Nanobody designs against a Brevibacillus DinB-like protein

This site posed a problem of mixed chemistry: a binder had to accommodate histidines and charged side chains alongside aromatic rings and proline-rich loops. The target was a DinB-like domain-containing protein from Brevibacillus, possibly just one domain of it. All structures and outcomes here came from computer prediction, and none was measured at the bench.

Target sequence: MNIHAVRTELIDKVDGLSDTELNQRAMEGVWTIGQVLEHLYLTEKAVAYHVRKALSNEDVQIEPKSISLILDRSNKVQAPAPYEPTDEPKHLQDLLLKLESTRTSLLAACEGAESSQLAKKGFTHPAFGLLDINQWIEFVGLHEQRHLEQIKEIKAHLSV

Starting nanobody: QVQLVETGGGLVQAGGSLRLSCAASGRTSSILSMAWFRQAPGTEREFVALITLDGGTEYADSVKGRFVISRDNDKNMAYLQMNSLKSEDTAIYYCGAVVDYLDFSFDIEESYSYWGQGTQVTVSS

Here is the predicted structure of the unmutated complex.
């Protein structure tokens, strides 16, 4: 999944939302659009940090594997997310700046490295096992796409 | 809901072997990976090994080459074969499971939604 294309559509879907709409809860127990955006920020921030750490580590052998299961929202289990957004009111421009800053940090960490070099560095995902840095960038795109679909559902429910 | 029960702990002499078992029950079709963690007195719980649904494995450096994790998906079992045991392997060993929800934590322990009660392994010199 192309992280630039997903981010472009994400911004298109949330641009123009008021802070009232951003913080409106569609139903009890469901994140607001603002909370989904904060979750995306927290997740990518953590990925960016660990990508930087992994690039300084020794090379490892990492087998290719598919992580497209991230997109499958049909088999959701009710386990809590490890990093949940806060309940504080969110502000769209603040979230967009945080998302951009984190994306810049992620891409800067990989600046100057060839794809073949990134394939030799990695760290463990608890469900998928050891992933290389190219796969972690793919994970960021797929994870954001998954939550973009969630945002579309929330917007449809709220008629916004 | 997934329930996990560990068995196979006990007292063993240094250099010996033990095999731990973890039986999963409940909604076991949702399990993506299973893992073993351990905790010695006065320490934080530490990662030992994990096995993914398709059989991929990862090990902590301290056990690599001595421990082997495996699973039997038909029986909903995970196993930890522990060889060449040392006194520093003495700990309570916990089985954990990751399910379909893919939000993860870089504190890898926090990604595990279900845990057993643990089984004691004691390695005497």
């Amino acid at each position: 999944m192309n992280i630039h294309a997903v981010r472009t559509e994400l911004i298109d879907k949330v641009d123009g939302l008021s802070d009232t709409e951003l913080n409106q809860r569609a139903m009890e127990g469901v994140w607001t659009i603002g909370q989904v955006l904060e979750h995306l920020y927290l997740t990518e921030k953590a990925v960016a940090y660990h990508v930087r750490k992994a690039l300084s580590n020794e090379d490892v052998q990492i087998e290719p594997k598919s992580i497209s299961l991230i997109l499958d929202r049909s088999n959701k289990v009710q386990a809590p997310a490890p990093y949940e957004p806060t309940d504080e009111p969110k502000h769209l421009q603040d979230l967009l700046l945080k998302l951009e800053s984190t994306r810049t940090s992620l891409l800067a960490a990989c600046e100057g490295a060839e794809s073949s070099q990134l394939a030799k560095k990695g760290f463990t995902h608890p469900a998928f096992g050891l992933l290389d840095i190219n796969q972690w960038i793919e994970f960021v795109g797929l994870h954001e796409q998954r939550h973009l679909e969630q945002i579309k559902e929330i917007k449809a429910h709220l008629s916004v | 809901q997934v329930q996990l029960v560990e068995t196979g702990g006990g007292l063993v002499q240094a250099g010996g072997s033990l095999r731990l078992s973890c039986a999963a029950s409940g909604r076991t079709s949702s399990i993506l990976s299973m893992a073993w963690f351990r905790q010695a007195p006065g320490t934080e719980r530490e990662f030992v090994a994990l096995i993914t649904l398709d059989g991929g494995t990862e090990y902590a450096d301290s056990v690599k080459g001595r421990f082997v994790i495996s699973r039997d998906n038909d029986k909903n079992m995970a196993y930890l074969q522990m060889n060449s045991l040392k006194s520093e392997d003495t700990a309570i060993y916990y089985c954990g499971a990751v399910v379909d929800y893919l939000d993860f934590s870089f504190d890898i322990e926090e990604s595990y939604s279900y845990w057993g009660q643990g089984t004691q392994v004691t390695v005497s010199s």

Residues were numbered sequentially along each chain, without an antibody scheme. Each design made one or two swaps in the reference, meaning the best binder so far, and these were kept only if the design replaced it.

The first design made the CDR3 swap Tyr101Asp, where the tyrosine had no steady target contact. With it, the predicted association deteriorated. No reliable pose emerged, and the starting contacts did not explain the loss.

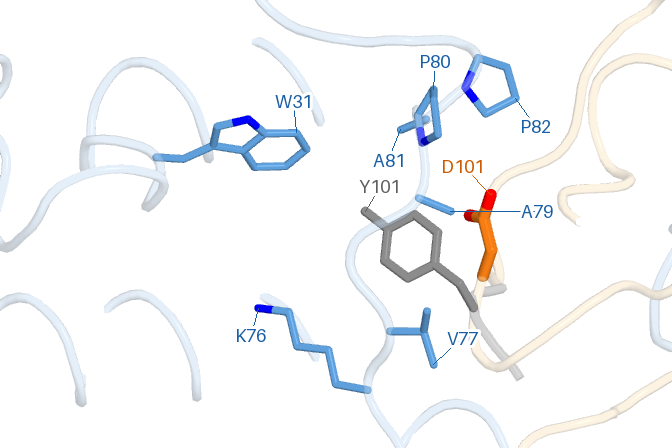
Tyr101Asp near target Val77 and Ala79 to Pro82, with the old side chain gray, the new one orange and target residues blue. Dashes in these pictures mark polar contacts in a single prediction; the discussion ignores those that don't recur across predictions.

Asp103Ser replaced a CDR3 aspartate that hydrogen-bonded to target His39 and packed against Ala81. It yielded a binder predicted to grip more firmly, which became the reference. The serine only grazed target Ala79, Pro80, Pro82, His125 and Pro126, so shedding a charge beside these largely nonpolar loops may have outweighed the lost bond.

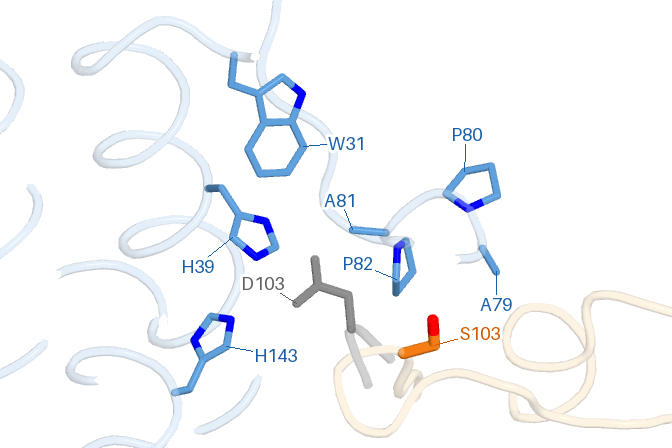
Asp103Ser with target His39, Ala79 to Pro82 and His143.

Ser111Pro changed a CDR3 serine resting on target Pro126. Carrying it, the binder formed a far weaker predicted interaction and had no dependable pose. Proline restricts the backbone and lacks an amide hydrogen, so it may have distorted the loop.

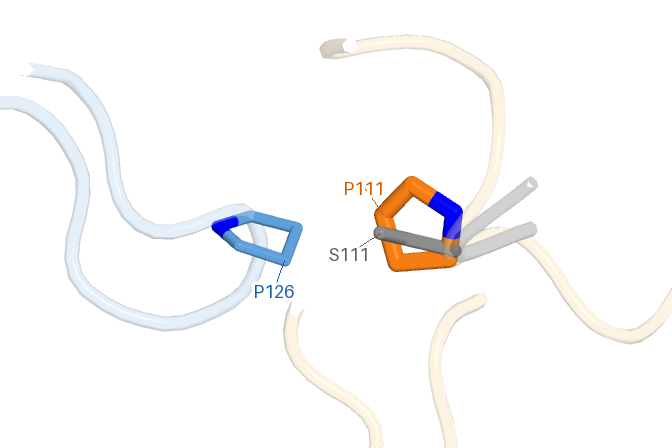
Ser111Pro beside target Pro126.

In CDR1, Arg27Phe replaced an arginine that brushed target Asn75 and Val77. The modelled association seemed to hold, and the reference stayed. The phenylalanine found no steady partner, while binder Val98 and Leu102 lost contact with target Pro126 and His143, respectively.

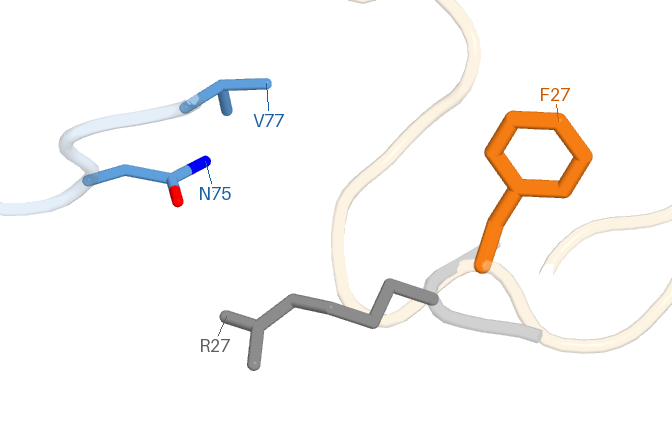
Arg27Phe near target Asn75 and Val77.

Arg27Lys kept the positive charge at the same lightly touching position. This binder was expected to grip about as firmly as the reference and was not kept. The lysine skimmed target Asn75, and binder Leu102 gained contact with target Phe139. Position 27 appeared to contribute little, charged or aromatic.

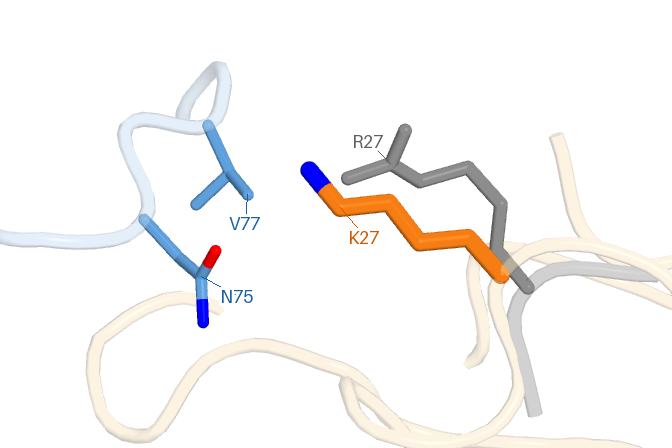
Arg27Lys near target Asn75 and Val77.

The next design paired Leu50Tyr, at a CDR2 leucine grazing target Thr124 and Pro126, with Ser111Asn, at the serine on Pro126. Its computed interaction was far weaker, with no trustworthy pose. Either larger side chain could have crowded this target loop, but their effects could not be separated.

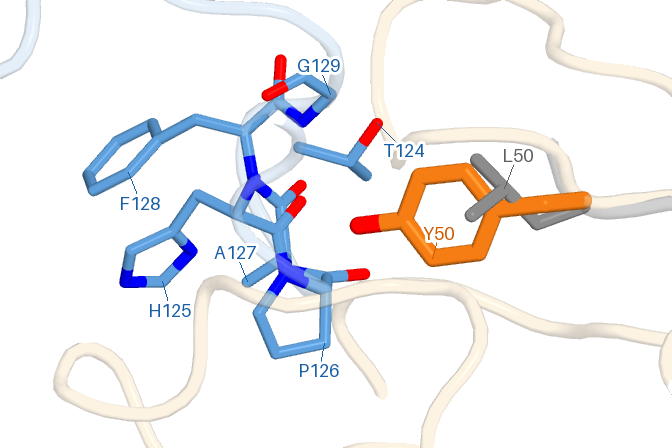
Leu50Tyr laid onto the earlier design's pose, with target Thr124 to Gly129.

Phe106Ser and Ser111Glu replaced CDR3 residues lying against target His50 and Pro126, respectively. With both, the predicted association deteriorated sharply, and the model settled on no clear pose. Losing the aromatic packing, placing a charge beside the proline, or both may have been responsible.

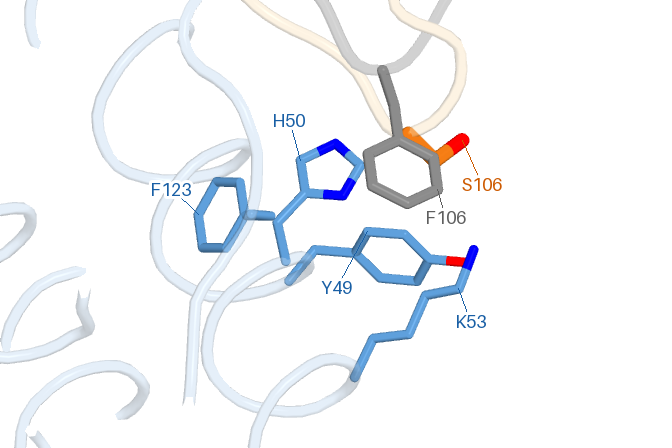
Phe106Ser with target Tyr49, His50, Lys53 and Phe123.

Leu102Asp changed a CDR3 leucine packed against target His143 and Arg146. It yielded a firmer predicted grip and became the reference. The aspartate hydrogen-bonded to target His39, His143 and His147 and formed a salt bridge with Arg146, which also paired with binder Asp100. A carboxylate probably suited this cluster because it could accept hydrogen bonds and offset the arginine's charge, neither of which leucine's side chain could do.

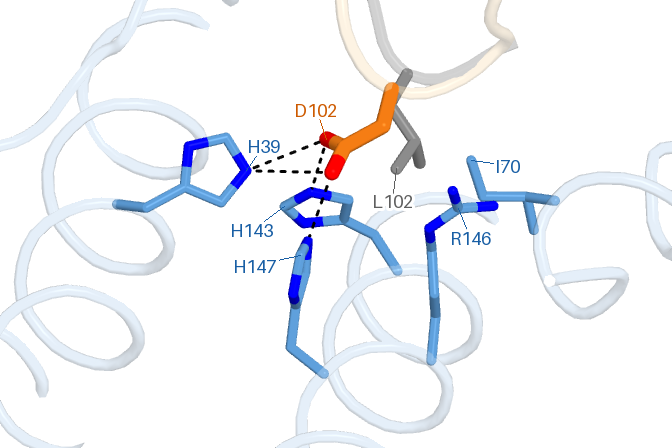
Leu102Asp among target His39, Ile70, His143, Arg146 and His147.

Leu50Ile came together with Tyr101Trp. The leucine grazed target Thr124, while the tyrosine by now packed against target Leu69, Ile70, Ala127 and Phe128 and made a backbone hydrogen bond to His125. Carrying both swaps, the binder formed a far weaker modelled interaction. The isoleucine brushed Pro126, the tryptophan lay on Ile70 and Arg146, and binder Asp100 lost its salt bridge, although new contacts appeared elsewhere. The larger ring may have fitted the tyrosine's niche poorly, but neither swap was tested alone.

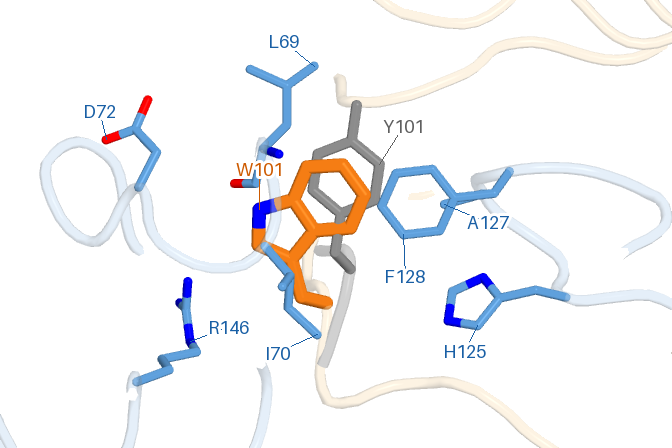
Tyr101Trp with target Leu69, Ile70, His125, Ala127, Phe128 and Arg146.

Tyr112Ile replaced a CDR3 tyrosine at the fringe of target Pro126. The predicted association seemed to hold, leaving the reference in place. The isoleucine made no lasting contact and a few others shifted, suggesting that the ring had supplied little.

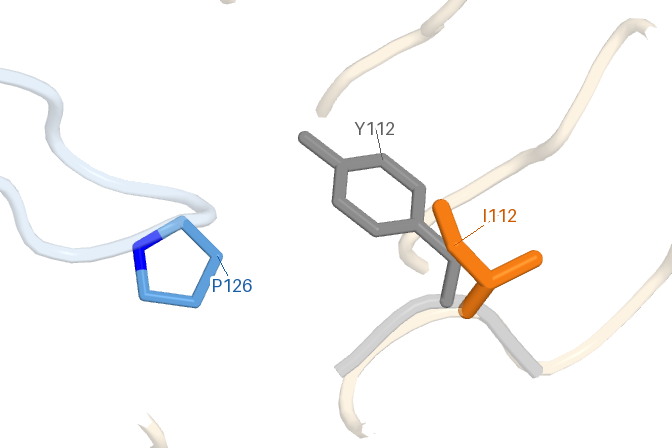
Tyr112Ile near target Pro126.

Ser30Leu changed a CDR1 serine on target Val77, while Phe104Val shrank a CDR3 residue touching target Thr43, Tyr83, His125, Pro126, Trp136 and Phe139. The resulting binder was predicted to grip more firmly and became the reference. The leucine lay against Asn75, and the valine retained Thr43, Trp136 and Phe139. Binder Ser105 gained Tyr83 packing and a backbone hydrogen bond to target His50, though Asp100 lost its salt bridge. The smaller side chain may have let CDR3 settle differently, but the credit could not be divided.

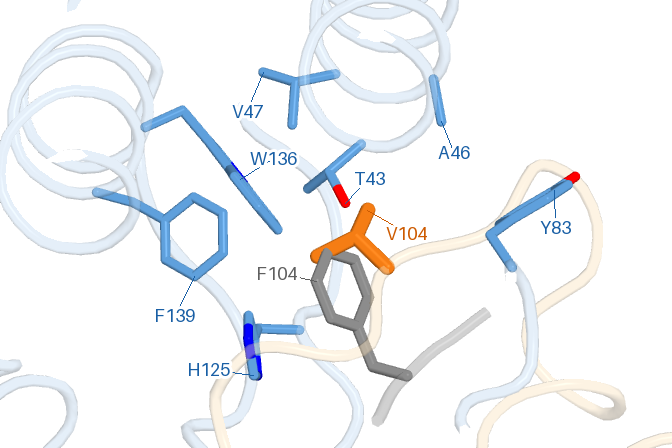
Phe104Val with target Thr43, Tyr83, His125, Trp136 and Phe139.

Leu53Val, at a CDR2 position without steady contact, accompanied Ser103Val, whose serine now rested on target Pro82. The computed interaction was stronger, and both swaps entered the reference. Val53 remained free of steady contact, while Val103 packed against Pro82 and Pro126. A small nonpolar group between proline rings offered a plausible explanation, although no design isolated it.

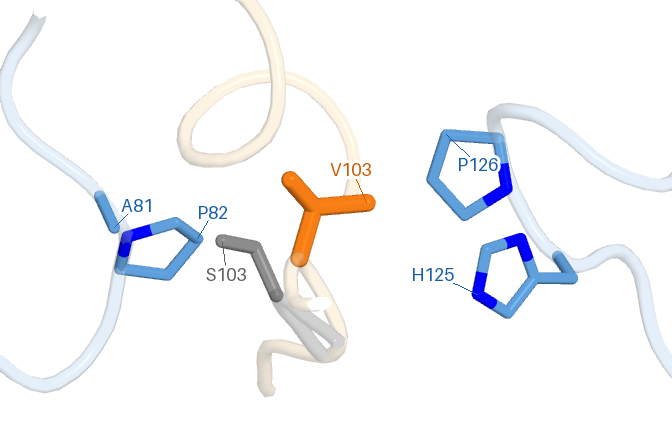
Ser103Val with target Ala81, Pro82, His125 and Pro126.

Leu50Arg replaced the leucine skimming target Thr124 and Pro126, and Asp100Thr removed a CDR3 aspartate that was again salt-bridged to target Arg146. With the pair, the predicted association deteriorated greatly. The arginine lay on Pro126 and the threonine on Val77 and Pro80. Binder Asp102 also lost its salt bridge, so leaving Arg146 without either acidic partner may have contributed.

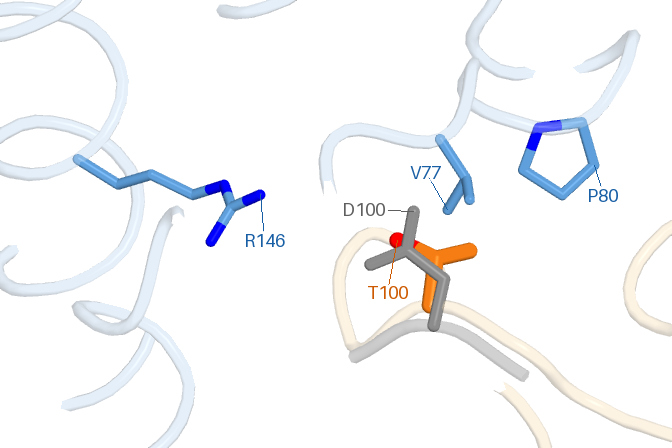
Asp100Thr with target Val77, Pro80 and Arg146.

Leu50Arg was then made alone, at the same glancing contact. It yielded a weaker predicted grip, though the loss was smaller than with the pair, implying that Asp100Thr had added to it. The arginine only brushed target Thr124, His125 and Pro126, and binder Glu58 traded its hydrogen bond to the target's Leu130 backbone for one to Thr124. The long, charged side chain may have unsettled its neighbours.

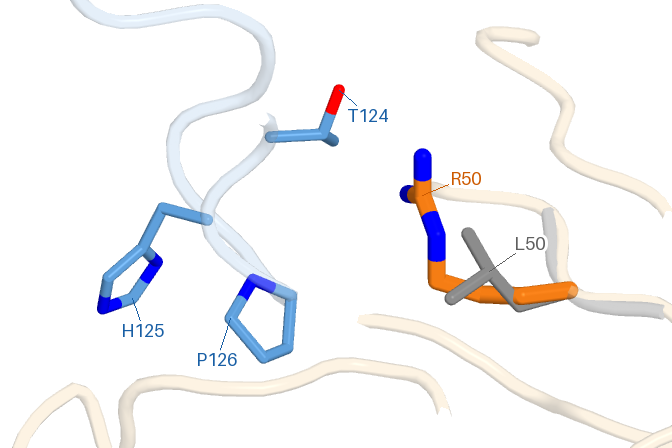
Leu50Arg with target Thr124 to Pro126, the old binder laid onto the new pose.

Asp102Leu restored leucine where the aspartate engaged target His39, His143, His147 and Arg146. Carrying it, the binder formed a weaker predicted interaction. The leucine packed against target Ile70, His143 and Arg146 but offered no side-chain hydrogen bonds or salt bridge, supporting the inference that this pocket preferred a carboxylate.

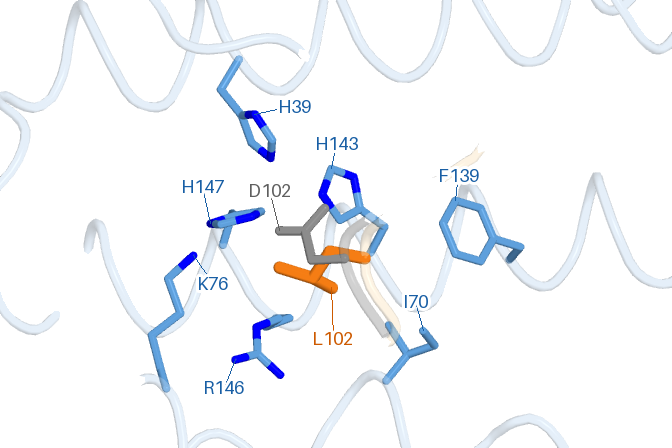
Asp102Leu among target His39, Ile70, Phe139, His143, Arg146 and His147.

The best design overall carried Ser30Leu, Leu53Val, Leu102Asp, Asp103Val (by way of serine) and Phe104Val. It was predicted to bind far better than the starting nanobody, with a confidently modelled interface.

Its sequence: QVQLVETGGGLVQAGGSLRLSCAASGRTSLILSMAWFRQAPGTEREFVALITVDGGTEYADSVKGRFVISRDNDKNMAYLQMNSLKSEDTAIYYCGAVVDYDVVSFDIEESYSYWGQGTQVTVSS

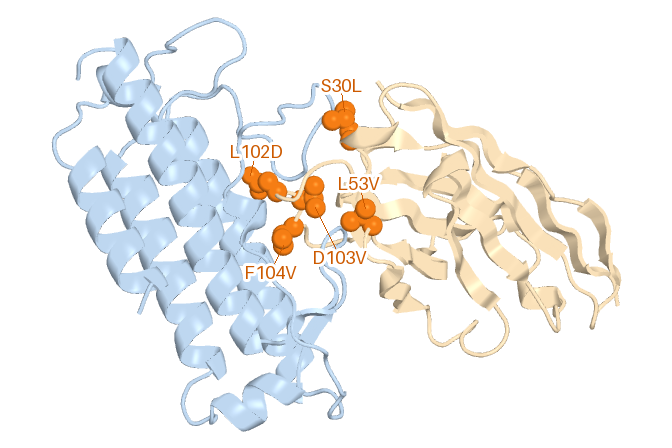
The final complex, with the target pale blue, the binder pale orange and side chains that differ from the start as orange spheres.

Taken together, the predictions favored an interface carried mainly by the binder's CDR3. The clearest preference was for aspartate at 102, facing the target's histidine cluster and Arg146, with Asp100 as a likely second partner for that arginine. They favored a small, uncharged residue at 103 between target Pro82 and Pro126, and accommodated valine at 104 against Trp136 and Phe139. The best model also retained binder Tyr101 against target Leu69, Ile70 and Phe128, Phe106 against Ala46, Tyr49 and Tyr83, and Ser111 on Pro126. Binder positions 27 and 112 tolerated the swaps tried. The predictions disfavored aspartate at 101, leucine at 102, proline at 111 and arginine at 50, and every design that altered Leu50, Asp100, Tyr101, Phe106 or Ser111 fared worse, although several of those swaps were seen only in pairs.